Target, an ester cyclase from Gammaproteobacteria (possibly one domain of it): MPTNEEIVREACHVIWTEGQTDKVADYYAEDFQADYPMTNWGEGLEGVRNLAKEVRIGLPDYREEIKLLLDSGDYIIVELLIHGTHTGPLGNMPPTGKAVSFRDVTILKLRNGKIIEQRGLSDHLSLFQQLGVTAIPPAS

Starting design, a 67-residue minibinder: GKKRFFKFWNAEGLKRLFKVQYPDADDDEIDEFIDALEDADGNPEEAQEVMQEFGEKMAEKRRRRRQ

This is the structural model for those sequences.
Amino acid sequence: MPTNEEIVREACHVIWTEGQTDKVADYYAEDFQADYPMTNWGEGLEGVRNLAKEVRIGLPDYREEIKLLLDSGDYIIVELLIHGTHTGPLGNMPPTGKAVSFRDVTILKLRNGKIIEQRGLSDHLSLFQQLGVTAIPPAS
Amino acid sequence: GKKRFFKFWNAEGLKRLFKVQYPDADDDEIDEFIDALEDADGNPEEAQEVMQEFGEKMAEKRRRRRQ
Repeated sequence: MPTNEEIVREACHVIWTEGQTDKVADYYAEDFQADYPMTNWGEGLEGVRNLAKEVRIGLPDYREEIKLLLDSGDYIIVELLIHGTHTGPLGNMPPTGKAVSFRDVTILKLRNGKIIEQRGLSDHLSLFQQLGVTAIPPAS
Repeated sequence: GKKRFFKFWNAEGLKRLFKVQYPDADDDEIDEFIDALEDADGNPEEAQEVMQEFGEKMAEKRRRRRQ
């Protein structure tokens, strides 16, 4: 039986880096809930599947590099560096062609070998600045 | 279509982000801009036009403040 750490590492690789969205139910609970301030995850397994697909539409080479993982029993805390190249529409943001990388810190709760909750923060200001779609004008 | 209304970006999150990026925009300008982006969801050409028009408006607004 895989550990909670192994489940989270595998989900990060299989679902999010490789984009095997048909396998979401192997890692996530049917009643999964997410709490992110900038992105809408929808509901349950279908929400995860749709978000992972939308991310790969915008960033077809999307991948997650684990920088730190802390195992706290039912909770796994992960610091990710996300990489991708913005060659498709990302939500309503038209493609820019820019290569990006940005940090995500996330806390996952597991029960019975499934991810039931995920809350986190991505550095979306950095992402948007790299994309060139939002810039603070120069002071001069 | 209509049932494809999974909105990738959270509207209130976008409002906070764009207020930081465009400090010369007033609240009504930000709200109208975000509403237009949400209406363009799933239409990248329309979204591009909305982004371009807002950026031009803010650039013009900043130039006038320098005068």

The site combined a largely hydrophobic helical surface on the target (L51, V55, H124, L125, F128) with its loops at 36–40, 89–95 and 132–138. The binder met it with an N-terminal loop carrying F6, F8 and W9, backed by its first and third helices. All structures were models, and effects on binding were predicted from them rather than measured.

Each step altered the reference, the best design up to that point. Substituted residues are always the binder's, and their partners the target's.

Step 1 combined W9I, N10I and P44K. W9 had lain among target M38, L90, H124 and F128, N10 had hydrogen-bonded to M38 and N40, and P44 had grazed P89 and P94. The calculation disfavored the variant. It could not be placed reliably, but isoleucine plausibly fills too little of the space held by the indole ring.

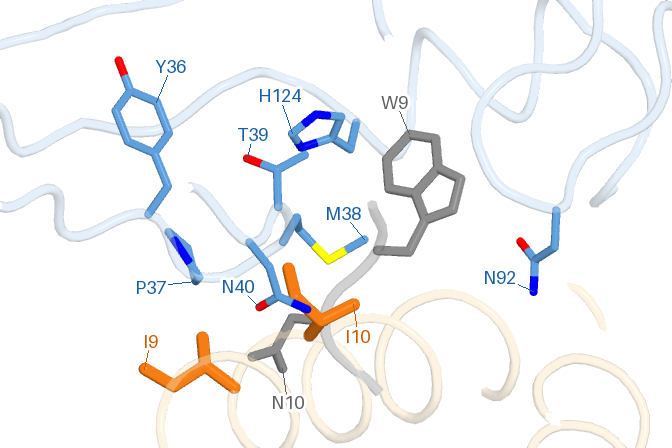
W9I and N10I overlaid on the earlier pose near target M38, N40 and H124, with old side chains gray, new ones orange and target residues blue. These views use one predicted model apiece and draw its polar contacts as dashes; the description keeps to bonds found in a majority of the models.

Step 2 made R4E, K7L and F8I. R4 had no stable partner, K7's backbone bonded to target N40, and F8 nestled among L51, V55 and L90. This set was disfavored. Its pose was uncertain; losing the F8 ring is a reasonable suspect, though not one tested alone.

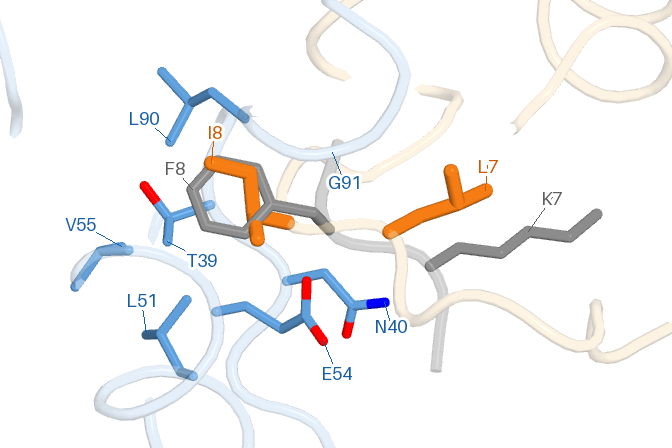
F8I and K7L beside target N40, L51, V55 and L90.

In step 3, F6M and F8N replaced both phenylalanines that touched target L51 and E54. The calculation went against the pair and settled on no arrangement. A small polar amide probably suits F8's hydrophobic surroundings poorly.

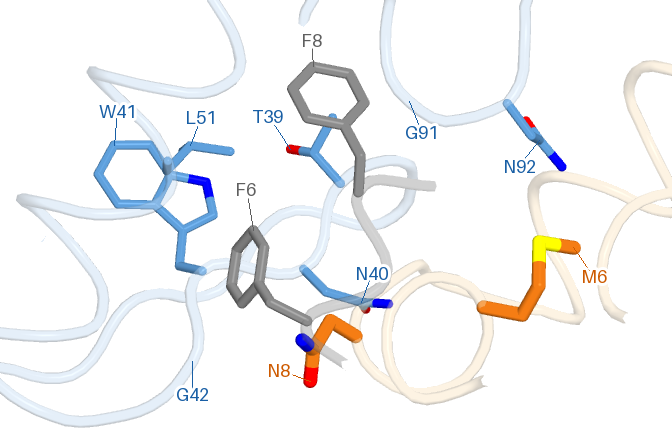
F8N and F6M laid onto the earlier pose near target N40 and L51.

Step 4 paired N10S, beside target P37, M38 and N40, with Q21Y, where glutamine had rested on L125, T134 and A135. The pair was disfavored, with no dependable model. Tyrosine may crowd that space, or serine may be too short to reach N40.

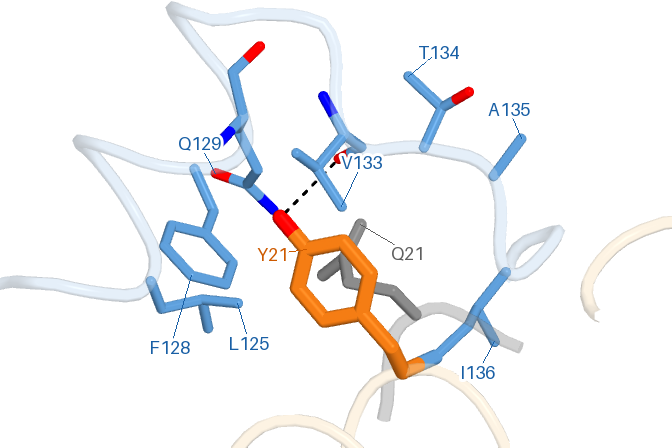
Q21Y with target L125, F128, T134 and A135.

Step 5 tried Q21A at the same spot, plus A47S, where alanine touched target N92. The calculation registered essentially no change. A21 kept T134 and made a backbone hydrogen bond with A135, while S47 only brushed N92 and P94. The glutamine side chain seemed dispensable in this design.

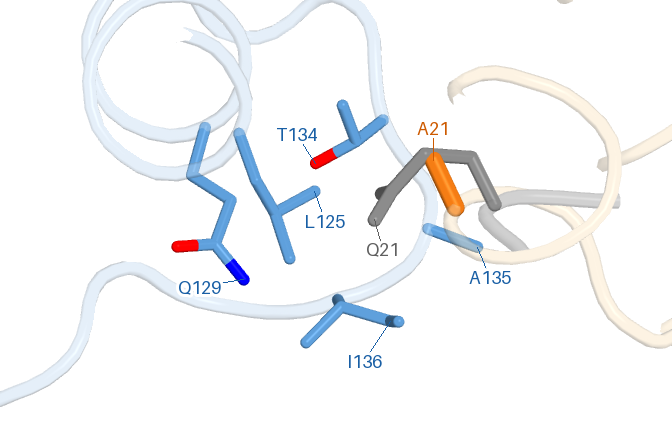
Q21A with target L125, T134 and A135.

A47S, next to target N92, returned in step 6 with Y22L, whose tyrosine had skimmed T134 and A135. The variant was disfavored and its placement unclear. Since A47S had been tolerated before, suspicion falls on losing the ring at 22, although its light contacts hardly explain why.

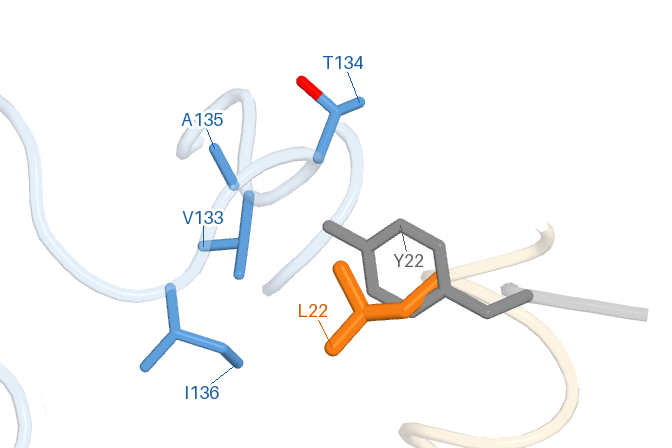
Y22L beside target V133, T134 and A135.

Step 7 introduced D41Y and R62I at the margins, where D41 had just reached target G91 and N92, and R62 had just reached P137 and P138. The calculation had no real preference. Y41 settled against G91 and N92, and I62 against I136, but this peripheral packing apparently added little, and neither was kept.

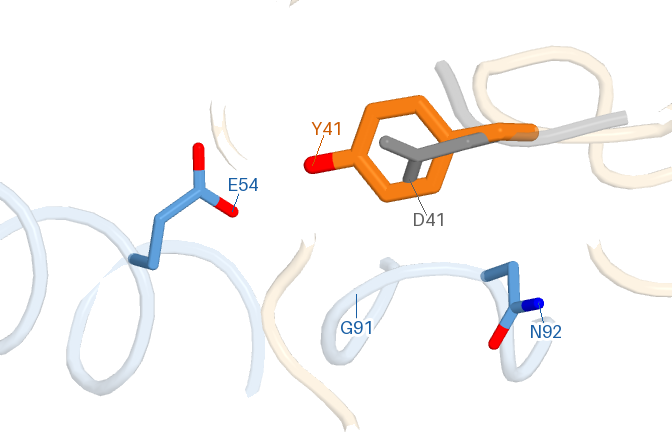
D41Y near target G91 and N92.

Step 8 changed the binder's third helix with P44D and G55Q. P44 had lightly touched target P89 and P94, and G55 had no lasting contact. The calculation favored the pair, which became the reference. D44 lay against P89 and P95, and Q55 hydrogen-bonded to the backbone of V133. The new bond may have helped anchor the target loop, and replacing proline and glycine may have steadied the helix; the contributions were not separated.

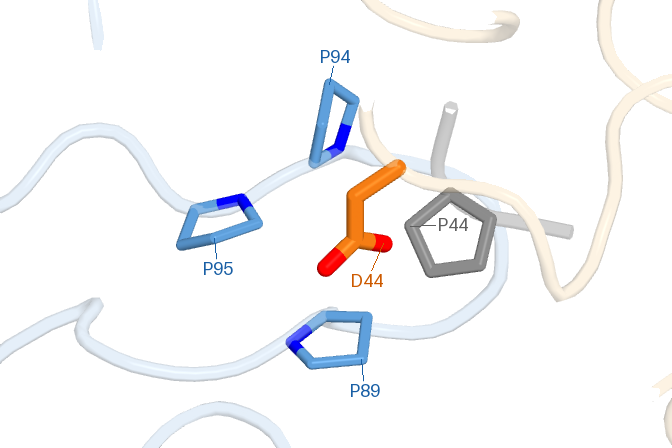
P44D with target P89, P94 and P95.

Step 9 brought F6S, Q21L and Y22F. F6 had covered target N50, L51 and E54, Q21 had met L125 and T134, and Y22 had bonded to the V133 backbone. The set was strongly disfavored. Without a credible pose, the loss could reflect the missing F6 ring, the changes facing the target's last loop, or both.

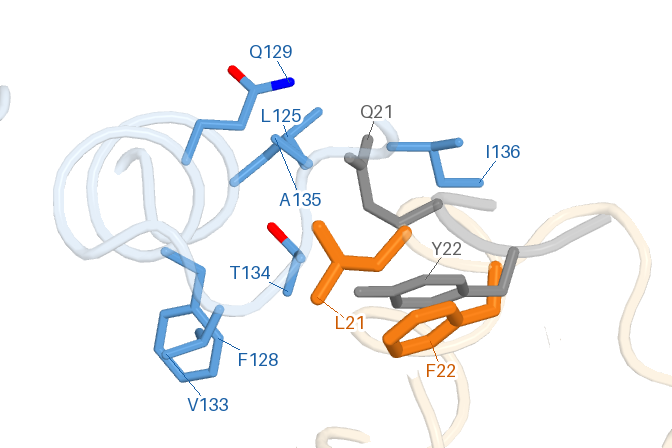
Q21L and Y22F overlaid on the earlier pose near target L125, V133 and T134.

In step 10, F18T removed a ring that leaned on target F128, and D44V altered the contact with P89 and P95. The calculation disfavored this heavily, leaving the pose unresolved. Threonine gives up aromatic packing, and both new residues are β-branched, which tends to weaken helices.

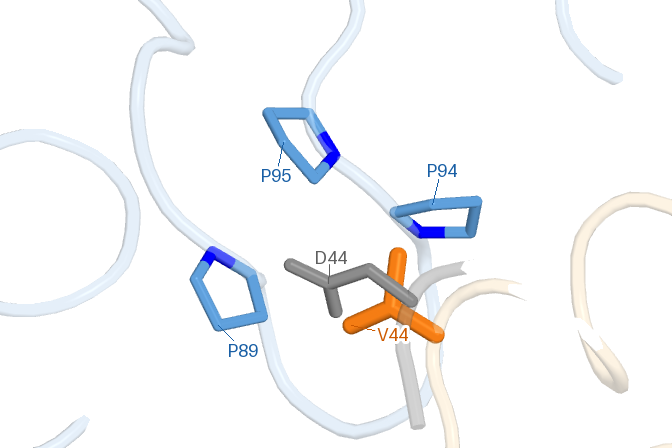
D44V beside target P89, P94 and P95.

Step 11 combined F8W, in the pocket by target L51, V55 and L90, with E38S, whose glutamate scarcely reached N92. The result was disfavored. W8 kept the backbone bond to N40 and extended to L59, but no longer met T39, E54 or G91, and binder F6 lost N50 and L51. The larger ring probably displaced the binder loop, while S38 stayed marginal.

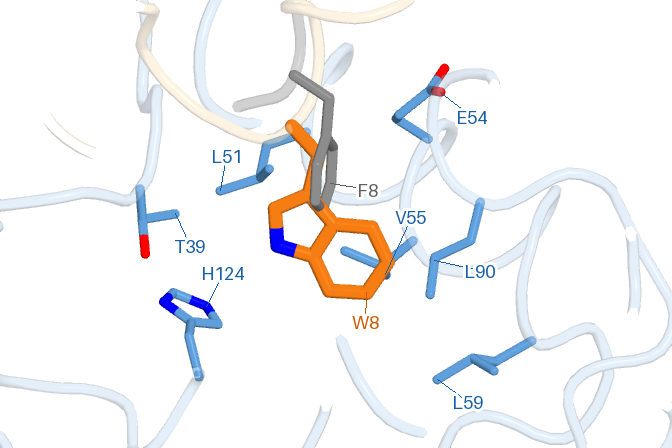
F8W among target L51, V55, L59 and L90.

Step 12 made G13Q and Y22F. G13 had been in faint contact with target P37 and M38, while Y22 had touched T134 and I136 and bonded to V133. This pair was favored by the calculation and carried forward. Q13 packed against P37 and M38, and F22 lay along V133, T134 and A135. Glutamine likely filled a gap left by glycine, and the hydroxyl at 22 appeared unnecessary. Y22F alone was therefore unlikely to explain step 9.

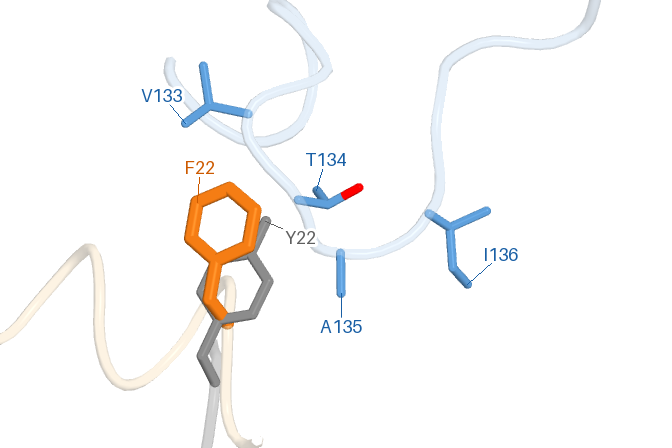
Y22F along target V133, T134 and A135.

Step 13 tested W9M and D41Q. W9 had spanned target M38, T39, L90, G91, H124 and F128, and D41 had rested on N92. The calculation disfavored them by a wide margin. M9 retained only H124 and F128, binder F8 slipped off L51 and E54, and Q41 barely reached N92. As with isoleucine, a smaller side chain seemed unable to bridge the surfaces that tryptophan joined.

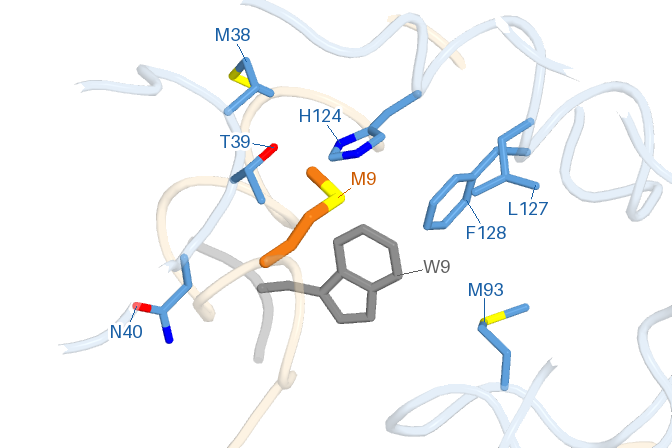
W9M among target M38, H124 and F128.

Step 14 involved F5M and L37T, both facing the target loop around N92 and M93, which F5 had packed against and L37 had grazed. The variant was neither favored nor disfavored, and was set aside. M5 made no persistent contact, while T37 hydrogen-bonded to N92. Either these contacts mattered little or gain and loss cancelled.

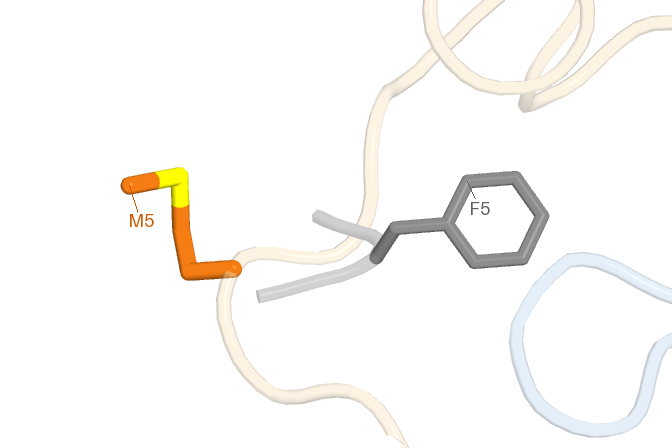
F5M, with the old binder laid onto the new pose and no target residue near enough to draw.

Step 15 applied F22Y, A47I and Q55L. F22 had lined target residues 133–135, A47 had touched P94, and Q55 had bonded to the backbone of G132 and T134. The trio was sharply disfavored and gave no trustworthy pose. Tyrosine had served at 22 before, so likelier causes were leucine's inability to make Q55's side-chain hydrogen bonds or isoleucine crowding P94.

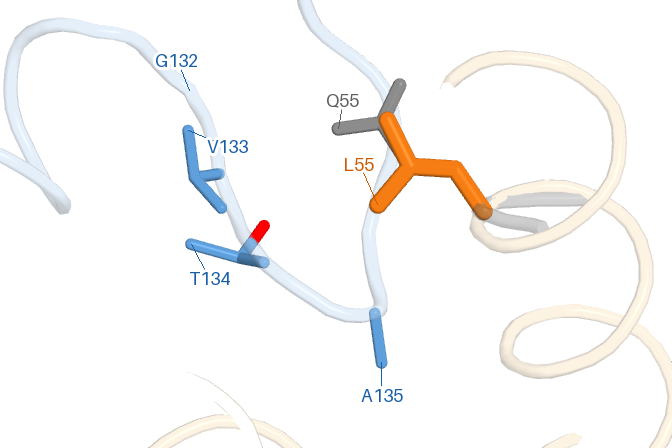
Q55L overlaid on the earlier pose beside target G132, V133 and T134.

In step 16 came Q13M, L17V and R62K. Q13 had contacted target P37 and M38, L17 had sat between M38, H124 and F128, and R62 had touched I136. The calculation came down heavily against the set. No clear pose emerged, but valine may fall short of the hydrophobic patch that leucine reached.

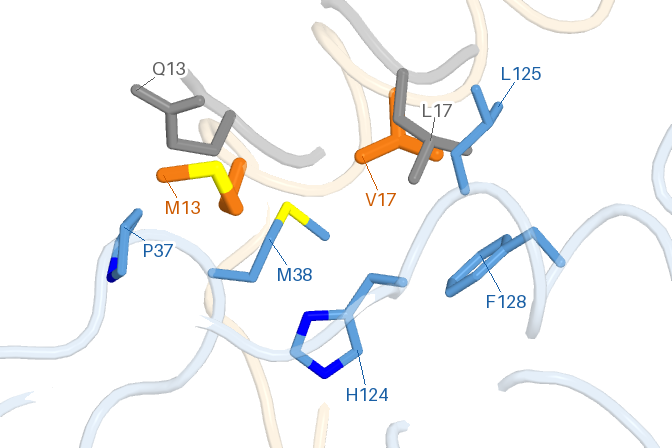
L17V and Q13M laid onto the earlier pose near target P37, M38, H124 and F128.

Step 17 joined F5K, facing target residues 91–93, to Q21L, where glutamine had touched L125 and bonded to V133 and A135. It was strongly disfavored, with the binder's position undetermined. Q21L thus appeared in two large losses, though never alone. Since alanine had been tolerated there, awkward hydrophobic bulk fits better than a lost hydrogen bond.

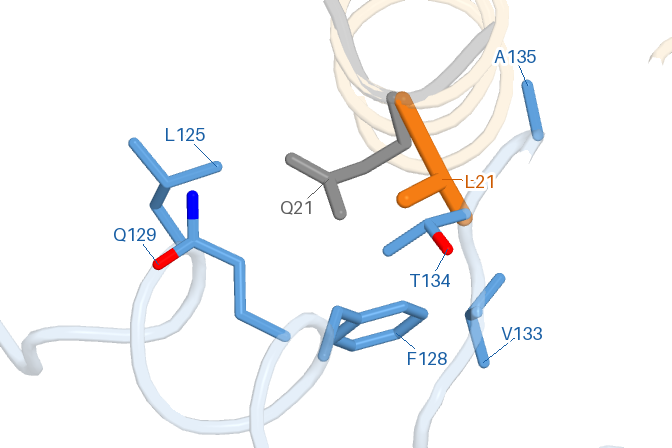
Q21L overlaid on the earlier pose near target L125, V133 and A135.

Step 18 made K7T, N10K and L14Q. K7 and N10 had formed backbone bonds with target N40 and M38 respectively, and L14 had packed against M38 and F128. The calculation favored the combination, and it became the reference. T7 added a side-chain bond to N40, K10 stretched along residues 37–40 and bonded to the Y36 backbone, and Q14 bonded to N92. Binder W9 also gained a hydrogen bond to H124. Better polar pairing with the target's loops may explain the gain, which no single substitution can claim.

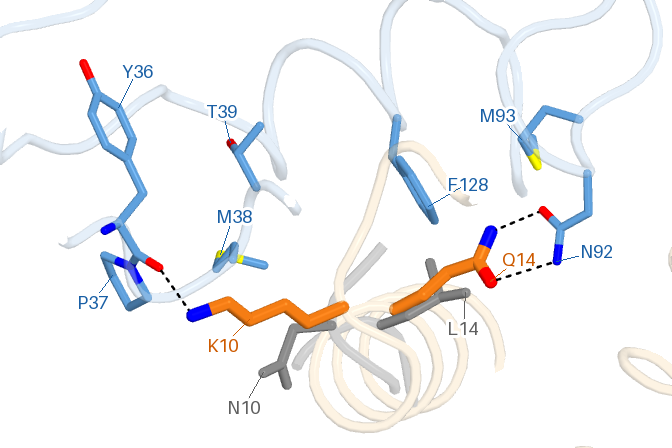
N10K and L14Q with target Y36, M38, N92 and F128.

That variant was the best overall, strongly favored over the start and with a confidently modelled interface. It carried K7T, N10K, G13Q, L14Q, Y22F, P44D and G55Q.

Final design: GKKRFFTFWKAEQQKRLFKVQFPDADDDEIDEFIDALEDADGNDEEAQEVMQEFQEKMAEKRRRRRQ

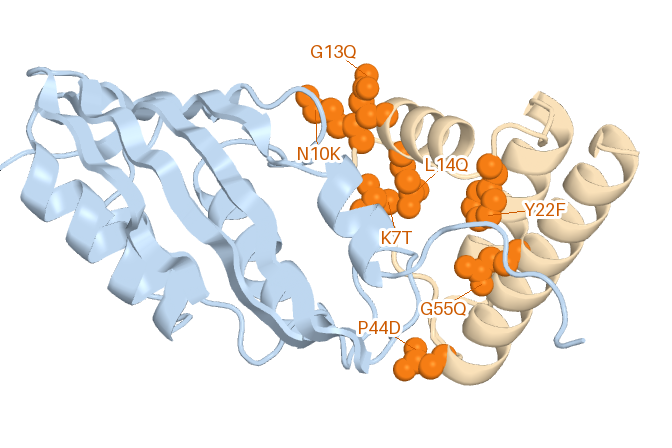
The final complex, with the target pale blue, the binder pale orange and side chains that differ from the start as orange spheres.

For this target, the predictions favor an aromatic core: binder F8 against target L51, V55 and L90, and W9 between L90, M93, H124 and F128. Binder F6, L17 and F18 extend that packing, and F22 covers the target's 133–135 stretch. Around the core they favor side chains that meet the target's loops: threonine at 7 and lysine at 10 along residues 36–40, glutamine at 13 against M38, at 14 toward N92 and at 55 toward the G132 and T134 backbone, and aspartate at 44 beside P95.

They argue against shrinking the core residues, enlarging F8 to tryptophan, or putting leucine or tyrosine at binder position 21, and extra packing at 41 and 62 brought no predicted gain. Because substitutions always came in groups, each preference at a single position remains an inference.